Designing a minibinder against a ribosomal protein from Bacillales

The starting design is a helical minibinder of 92 residues. It lays its first, third and fourth helices against the target, a Bacillales ribosomal protein with an eL8/eL30/eS12/Gadd45 domain. All structures and effects on binding described here come from computation, not experiment.

Target sequence: MDKLYQLLGLAARAGKLVSGEEQVLRAIRSGRAFLVLISQDAAKNAAKKIADKCTYYQVPLSQAGSRRQLGRAVGKGERVVVAVVDPGFSRLMRNRIRVTDGGD

Starting design: SADQEETIRKNIRLNLRRAIRFLRASVRKKSQILFDKAKELLDALIKIIKEGKDNPEELIKNLYSLGEKFGKQEEEEFGDEELLELEEEEEQ

The binder's first helix runs from the target's Pro87 and Arg91, past Phe34 and the Gly31 loop, to Tyr56. Its third and fourth helices meet the target's Arg29, Arg32, Lys53, Tyr56 and Tyr57. Each variant is compared with the parent, the best design up to that point.

What happens with lysine in place of the binder's Arg13, proline in place of Glu68 and glutamate in place of Asp80? Predicted affinity decreases sharply, and the pose changes. Pro68 rests on the target's Gly31 and Arg32, giving up the glutamate's salt bridge to Arg29, while Glu80 loses the bridge to the target's Lys53. Lys13 makes no lasting contact. Proline disrupts helices and may unsettle the third, though the mutations cannot be judged separately.

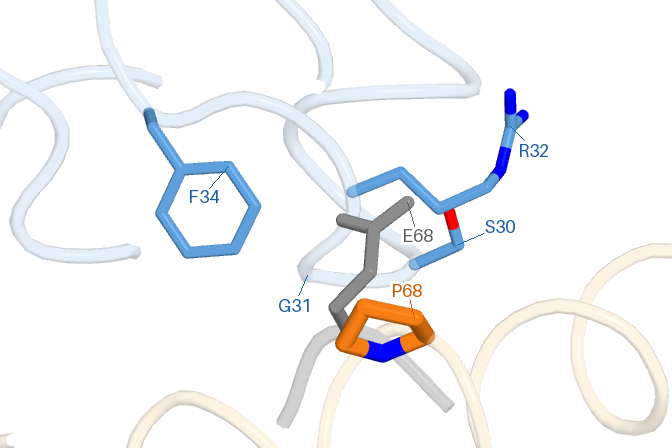
Proline in place of Glu68 near the target's Gly31 and Arg32, with the old binder laid onto the new pose; old side chains are gray, new ones orange and target residues blue. These views use one predicted model apiece and draw its polar contacts as dashes; some don't hold up in repeat predictions, and the text doesn't count them.

How about glutamate in place of the binder's Asp43 and aspartate in place of Glu68? This variant is predicted to bind more tightly and becomes the parent. The shorter acid at 68 trades a salt bridge with the target's Arg29 for one with Arg32, and the binder's Lys10 now leans on the target's Gly31. Position 43, in the second helix, stays clear of the target, so the new pairing is the likelier cause.

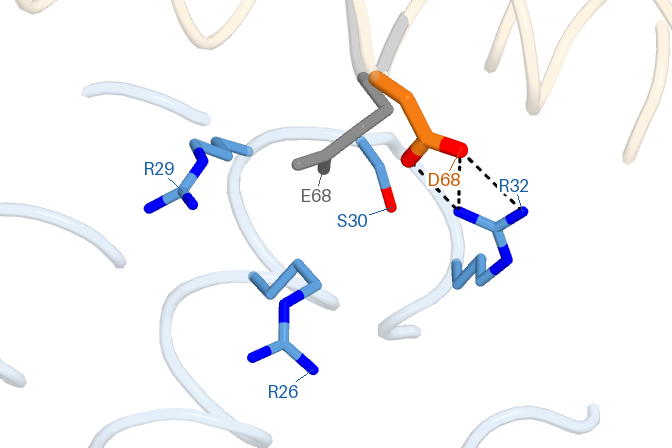
Aspartate in place of Glu68, with the target's Arg26, Arg29 and Arg32.

What comes of histidine in place of Asn11 and serine in place of Arg13, both in the binder's first helix? The modelled interface deteriorates badly, with no reliable placement of the binder. In the parent, Asn11 fits against the target's Gly31 and hydrogen bonds to its backbone, while Arg13 bonds to the target's Gln58. A ring may be too bulky so near the loop.

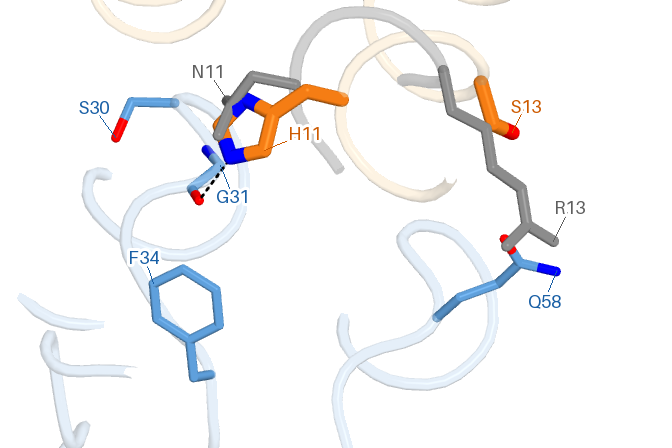
Histidine in place of Asn11 and serine in place of Arg13, with the target's Gly31 and Gln58.

And glycine in place of the binder's Thr7, lysine in place of Gly71 and isoleucine in place of Leu83? Together they are predicted to diminish binding greatly. Gly7 scarcely reaches the target's Phe34, which threonine covered. Lys71 presses on the target's Arg29 and Ser30, plausibly bringing crowding and like charge where there was no side chain. Ile83 keeps the contact with the target's Tyr56.

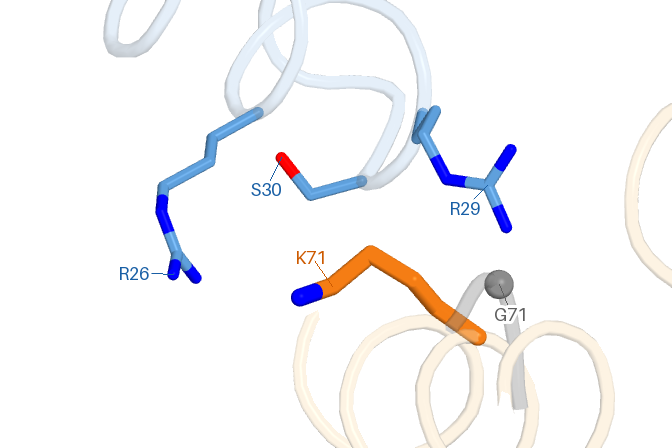
Lysine in place of Gly71, with the target's Arg26, Arg29 and Ser30.

What does the binder do with isoleucine in place of Thr7 and tyrosine in place of Glu74? It is predicted to bind more weakly. Ile7 touches the target's Pro87 as well as Phe34. Tyr74 still hydrogen bonds to the target's Tyr56 but no longer lies against it. The binder's Arg21 also stops packing on that ring, and its Arg17 lets go of the target's Gln58, so the larger side chains may disturb the fit.

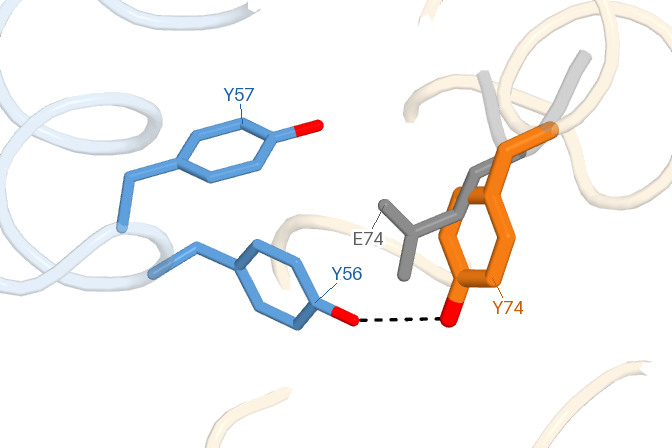
Tyrosine in place of Glu74, with the target's Tyr56 and Tyr57.

How does the binder fare with tyrosine in place of Asn11, tryptophan in place of Asp80 and methionine in place of Leu83? Predicted affinity decreases steeply, and the pose is too uncertain to read. Another ring replaces the asparagine at the target's Gly31, and tryptophan cannot form the aspartate's salt bridge with the target's Lys53. Either could be responsible.

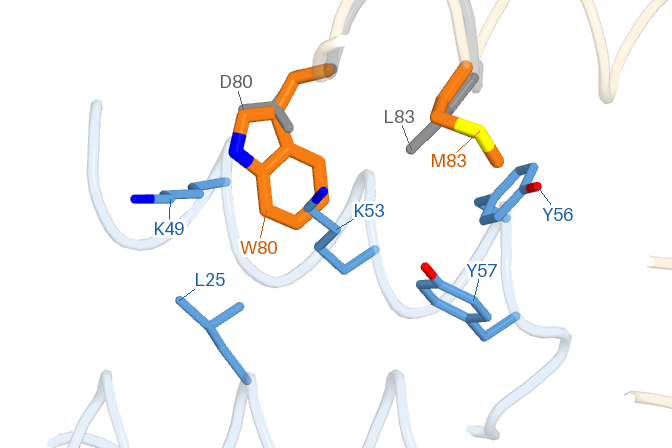
Tryptophan in place of Asp80 and methionine in place of Leu83 near the target's Lys53 and Tyr56, with the variant laid onto the parent's pose.

What follows from glutamate in place of the binder's Gln4 and alanine in place of Leu84? Predicted affinity holds about steady, and the parent stays. Position 4 has no lasting contact either way. Ala84, in the fourth helix, loses the leucine's contact with the target's Asp52, and the binder's Arg17 loses its bond to the target's Gln58. A greasy side chain against an acid was probably worth little.

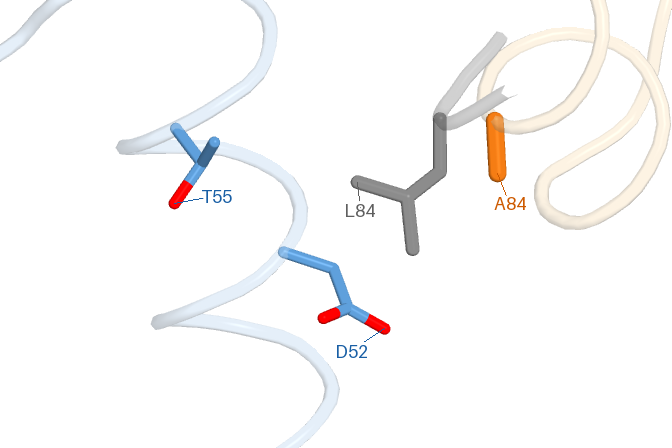
Alanine in place of Leu84, with the target's Asp52 and Thr55.

What about lysine in place of the binder's Arg17, histidine in place of Tyr64 and glutamate in place of Leu83? The modelled interface is about as good as before, and the parent is kept. Lys17 moves from the target's Gln58 to Tyr56. His64 keeps the target's Arg32 but not Gly31, and Glu83 leaves the target's Tyr56 for a salt bridge with Lys48. These gains may offset the losses, which include the bridge from the binder's Glu75 to the target's Arg29.

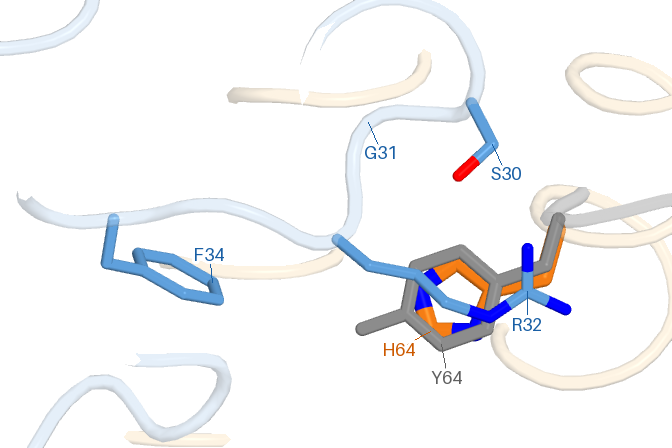
Histidine in place of Tyr64, with the target's Gly31 and Arg32.

Where does the binder stand with glutamine in place of Asp3, histidine in place of Asn11 and valine in place of Leu14? It is predicted to bind far more weakly and has no dependable pose. In the parent, Asp3 pairs with the target's Arg91 and Leu14 rests on the target's Tyr57. Still, every variant with a ring at 11 has lost its pose, which points to the asparagine, although it is never changed alone.

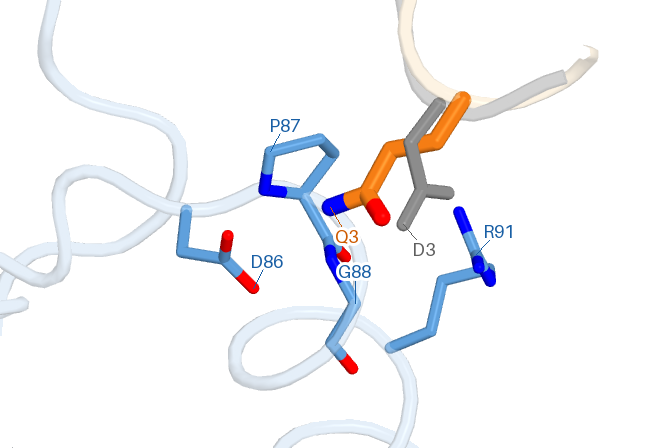
Glutamine in place of Asp3 near the target's Pro87 and Arg91, with the variant laid onto the parent's pose.

What is the effect of histidine in place of the binder's Arg21, valine in place of Ile48 and arginine in place of Leu84? The modelled interface improves, and this variant becomes the parent. Arg84 forms a salt bridge with the target's Asp52, a better chemical match than leucine despite the target's Lys48 nearby. His21 keeps the arginine's hydrogen bond and packing with the target's Tyr56, and the binder's Arg17 shifts from the target's Gln58 onto that tyrosine. The binder's Val48 stays off the interface. The new bridge is a plausible contributor, but the credit belongs to the set.

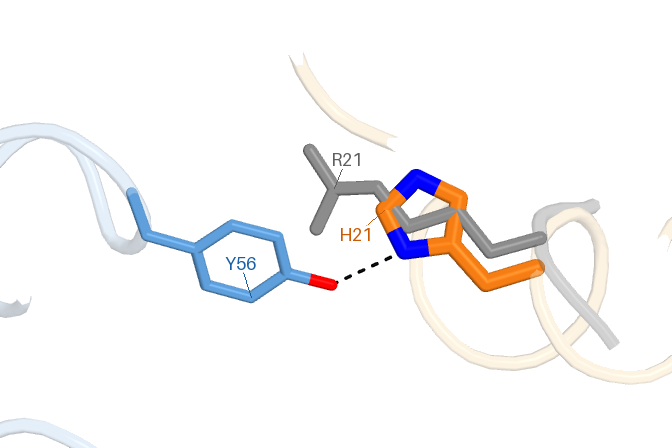
Histidine in place of Arg21, with the target's Tyr56.

What if the binder's third helix takes methionine in place of Asp68 and alanine in place of Gly71? Predicted affinity decreases markedly. Met68 lies against the target's Arg26 and Ser30, with no bridge to Arg32. Ala71 presses on the target's Arg29, while the binder's Leu14 and Glu74 lose their contacts with the target's Tyr57. Even a methyl group at 71 may push the surfaces apart, though the missing charge could matter as much.

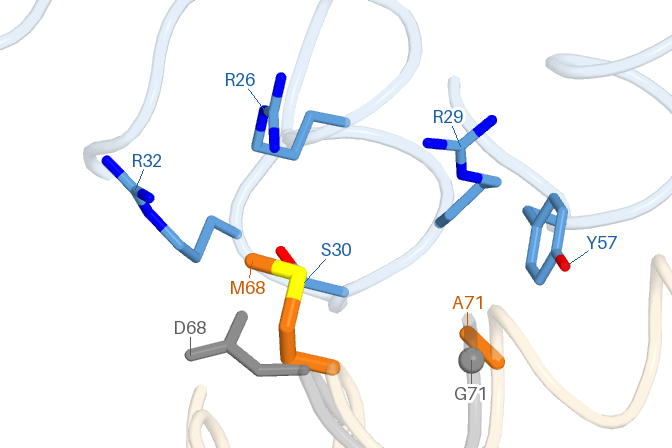
Methionine in place of Asp68 and alanine in place of Gly71, with the target's Arg29, Arg32 and Tyr57.

And with alanine in place of Asp68 and glutamine in place of Glu74, in the same helix? The pair is predicted to diminish binding severely. Ala68 only brushes the target's Ser30, and the bridge to Arg32 is gone again. Gln74 holds the target's Tyr56 but drops the hydrogen bond to Tyr57. Both mutations remove negative charge, which this arginine-rich surface appears to favor.

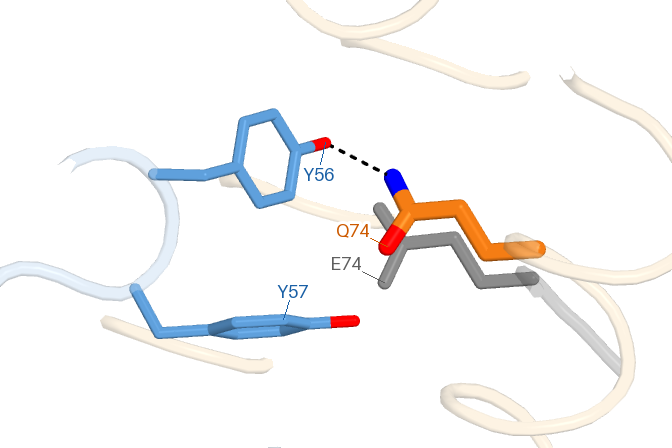
Glutamine in place of Glu74, with the target's Tyr56 and Tyr57.

How do phenylalanine in place of the binder's Glu6, serine in place of Tyr64 and tyrosine in place of Glu75 play out? The modelled interface deteriorates greatly, and the pose shifts. Phe6 exchanges a salt bridge with the target's Arg91 for packing on Phe34, and Ser64 hardly reaches the target's Arg32. Tyr75 lies on the target's Arg29 without the glutamate's bonds to Arg29, Lys53 and Tyr57. The binder's Glu87 picks up the last two partners, but its Asn11 comes off the target's Gly31, a potentially costly loss.

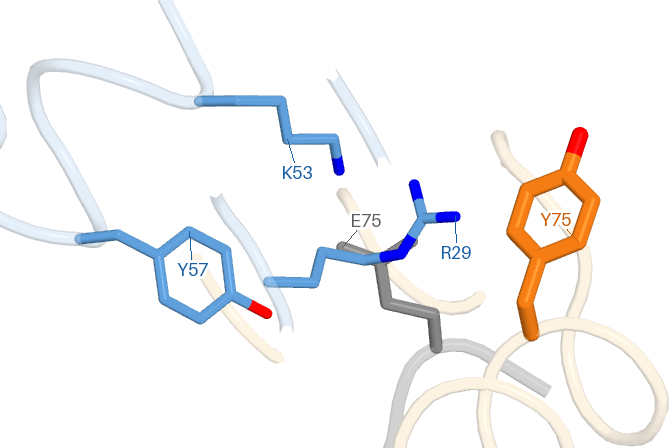
Tyrosine in place of Glu75, with the target's Arg29, Lys53 and Tyr57.

What results from leucine in place of both Lys10 and Glu74 in the binder, with phenylalanine in place of Leu83? The variant is predicted to bind much more weakly. Leu10 keeps the target's Phe34 but cannot hydrogen bond to the backbone of Ala33, and Leu74 cannot bond to the target's Tyr56 or Tyr57. Phe83 spreads over the target's Asp52, Lys53 and Tyr56, while the binder's Asp80 loses its bridge to that lysine. Extra packing seems a poor substitute for these polar links.

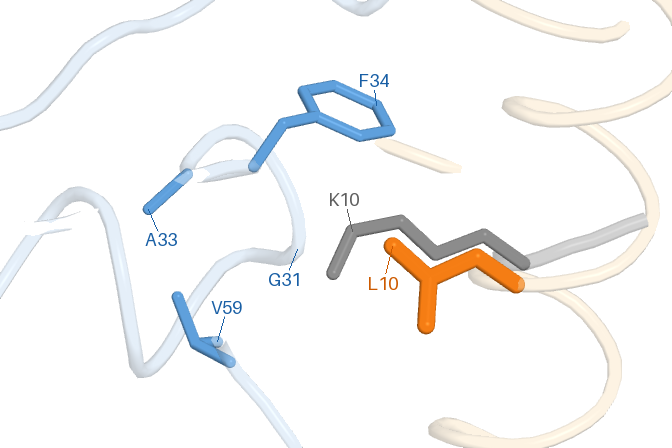
Leucine in place of Lys10, with the target's Gly31, Ala33 and Phe34.

What happens with methionine in place of the binder's Arg13 and Leu83, and histidine in place of Glu75? Predicted affinity barely moves, so the parent remains. Met13 gives up the target's Gln58, and His75 keeps only packing on the target's Arg29. Met83 touches the target's Lys53 as well as Tyr56, and the binder's Glu74 settles against the target's Tyr57. The glutamate's salt bridges at 75 thus seem dispensable, at least in this combination.

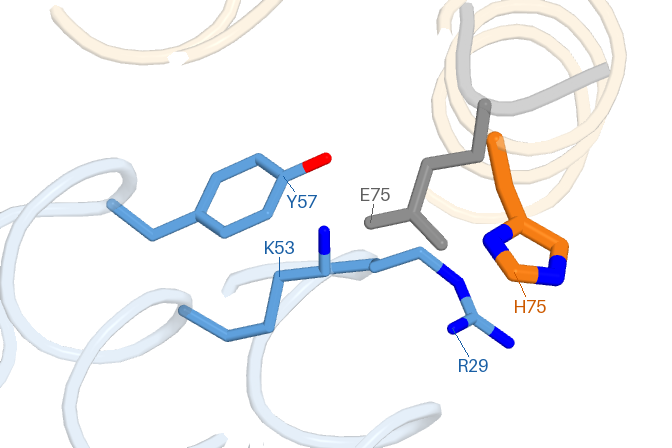
Histidine in place of Glu75, with the target's Arg29, Lys53 and Tyr57.

What about glutamine in place of both Arg17 and Glu75 in the binder? Predicted affinity decreases. Gln17 touches the target's Tyr56 without bonding to its backbone, and Gln75 makes only a hydrogen bond to the target's Arg29. Farther off, the binder's Glu6, Leu14 and Tyr64 lose the target's Arg91, Tyr57 and Gly31, respectively. Since histidine was tolerated at 75, this wider loosening may explain more than the lost charge does.

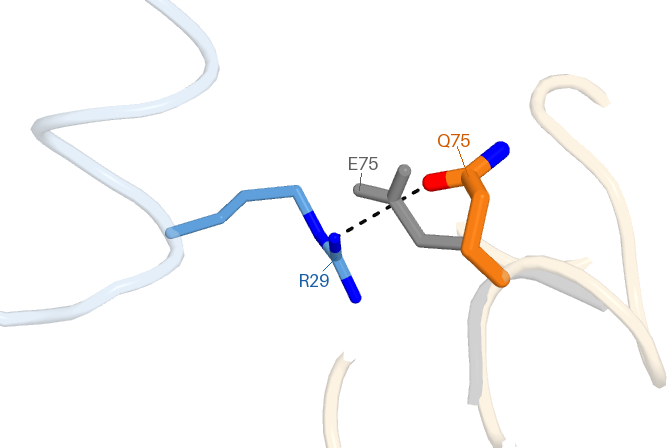
Glutamine in place of Glu75 beside the target's Arg29, with the old binder laid onto the new pose.

The best design overall carries histidine in place of Arg21, glutamate in place of Asp43, valine in place of Ile48, aspartate in place of Glu68 and arginine in place of Leu84. It is predicted to bind far more tightly than the starting design, with a confidently modelled interface.

Final design: SADQEETIRKNIRLNLRRAIHFLRASVRKKSQILFDKAKELLEALIKVIKEGKDNPEELIKNLYSLGDKFGKQEEEEFGDEELRELEEEEEQ

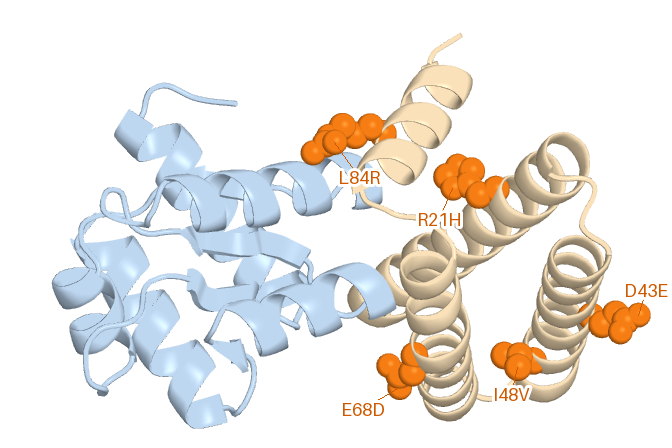
The final complex, with the target pale blue, the binder pale orange and side chains that differ from the start as orange spheres.

What, then, does this target want? Along the binder's first helix, the predictions favor a compact asparagine at 11 and a lysine at 10 to bond to the target's backbone at Gly31 and Ala33, with threonine at 7 against Phe34. Around the target's Tyr56 and Tyr57, they favor side chains that both pack and hydrogen bond, such as the binder's Arg17, His21 and Glu74. They also favor matched charges: the binder's Asp68 with the target's Arg32, Asp80 with Lys53, Arg84 with Asp52, and Asp3 and Glu6 with Arg91. Binder positions 13, 75 and 83 appear more forgiving. Since mutations always came in groups, each preference is an inference, but the predictions argue against rings at 11, any side chain at 71, uncharged residues at 68 or 74, and trading polar links for hydrophobic bulk.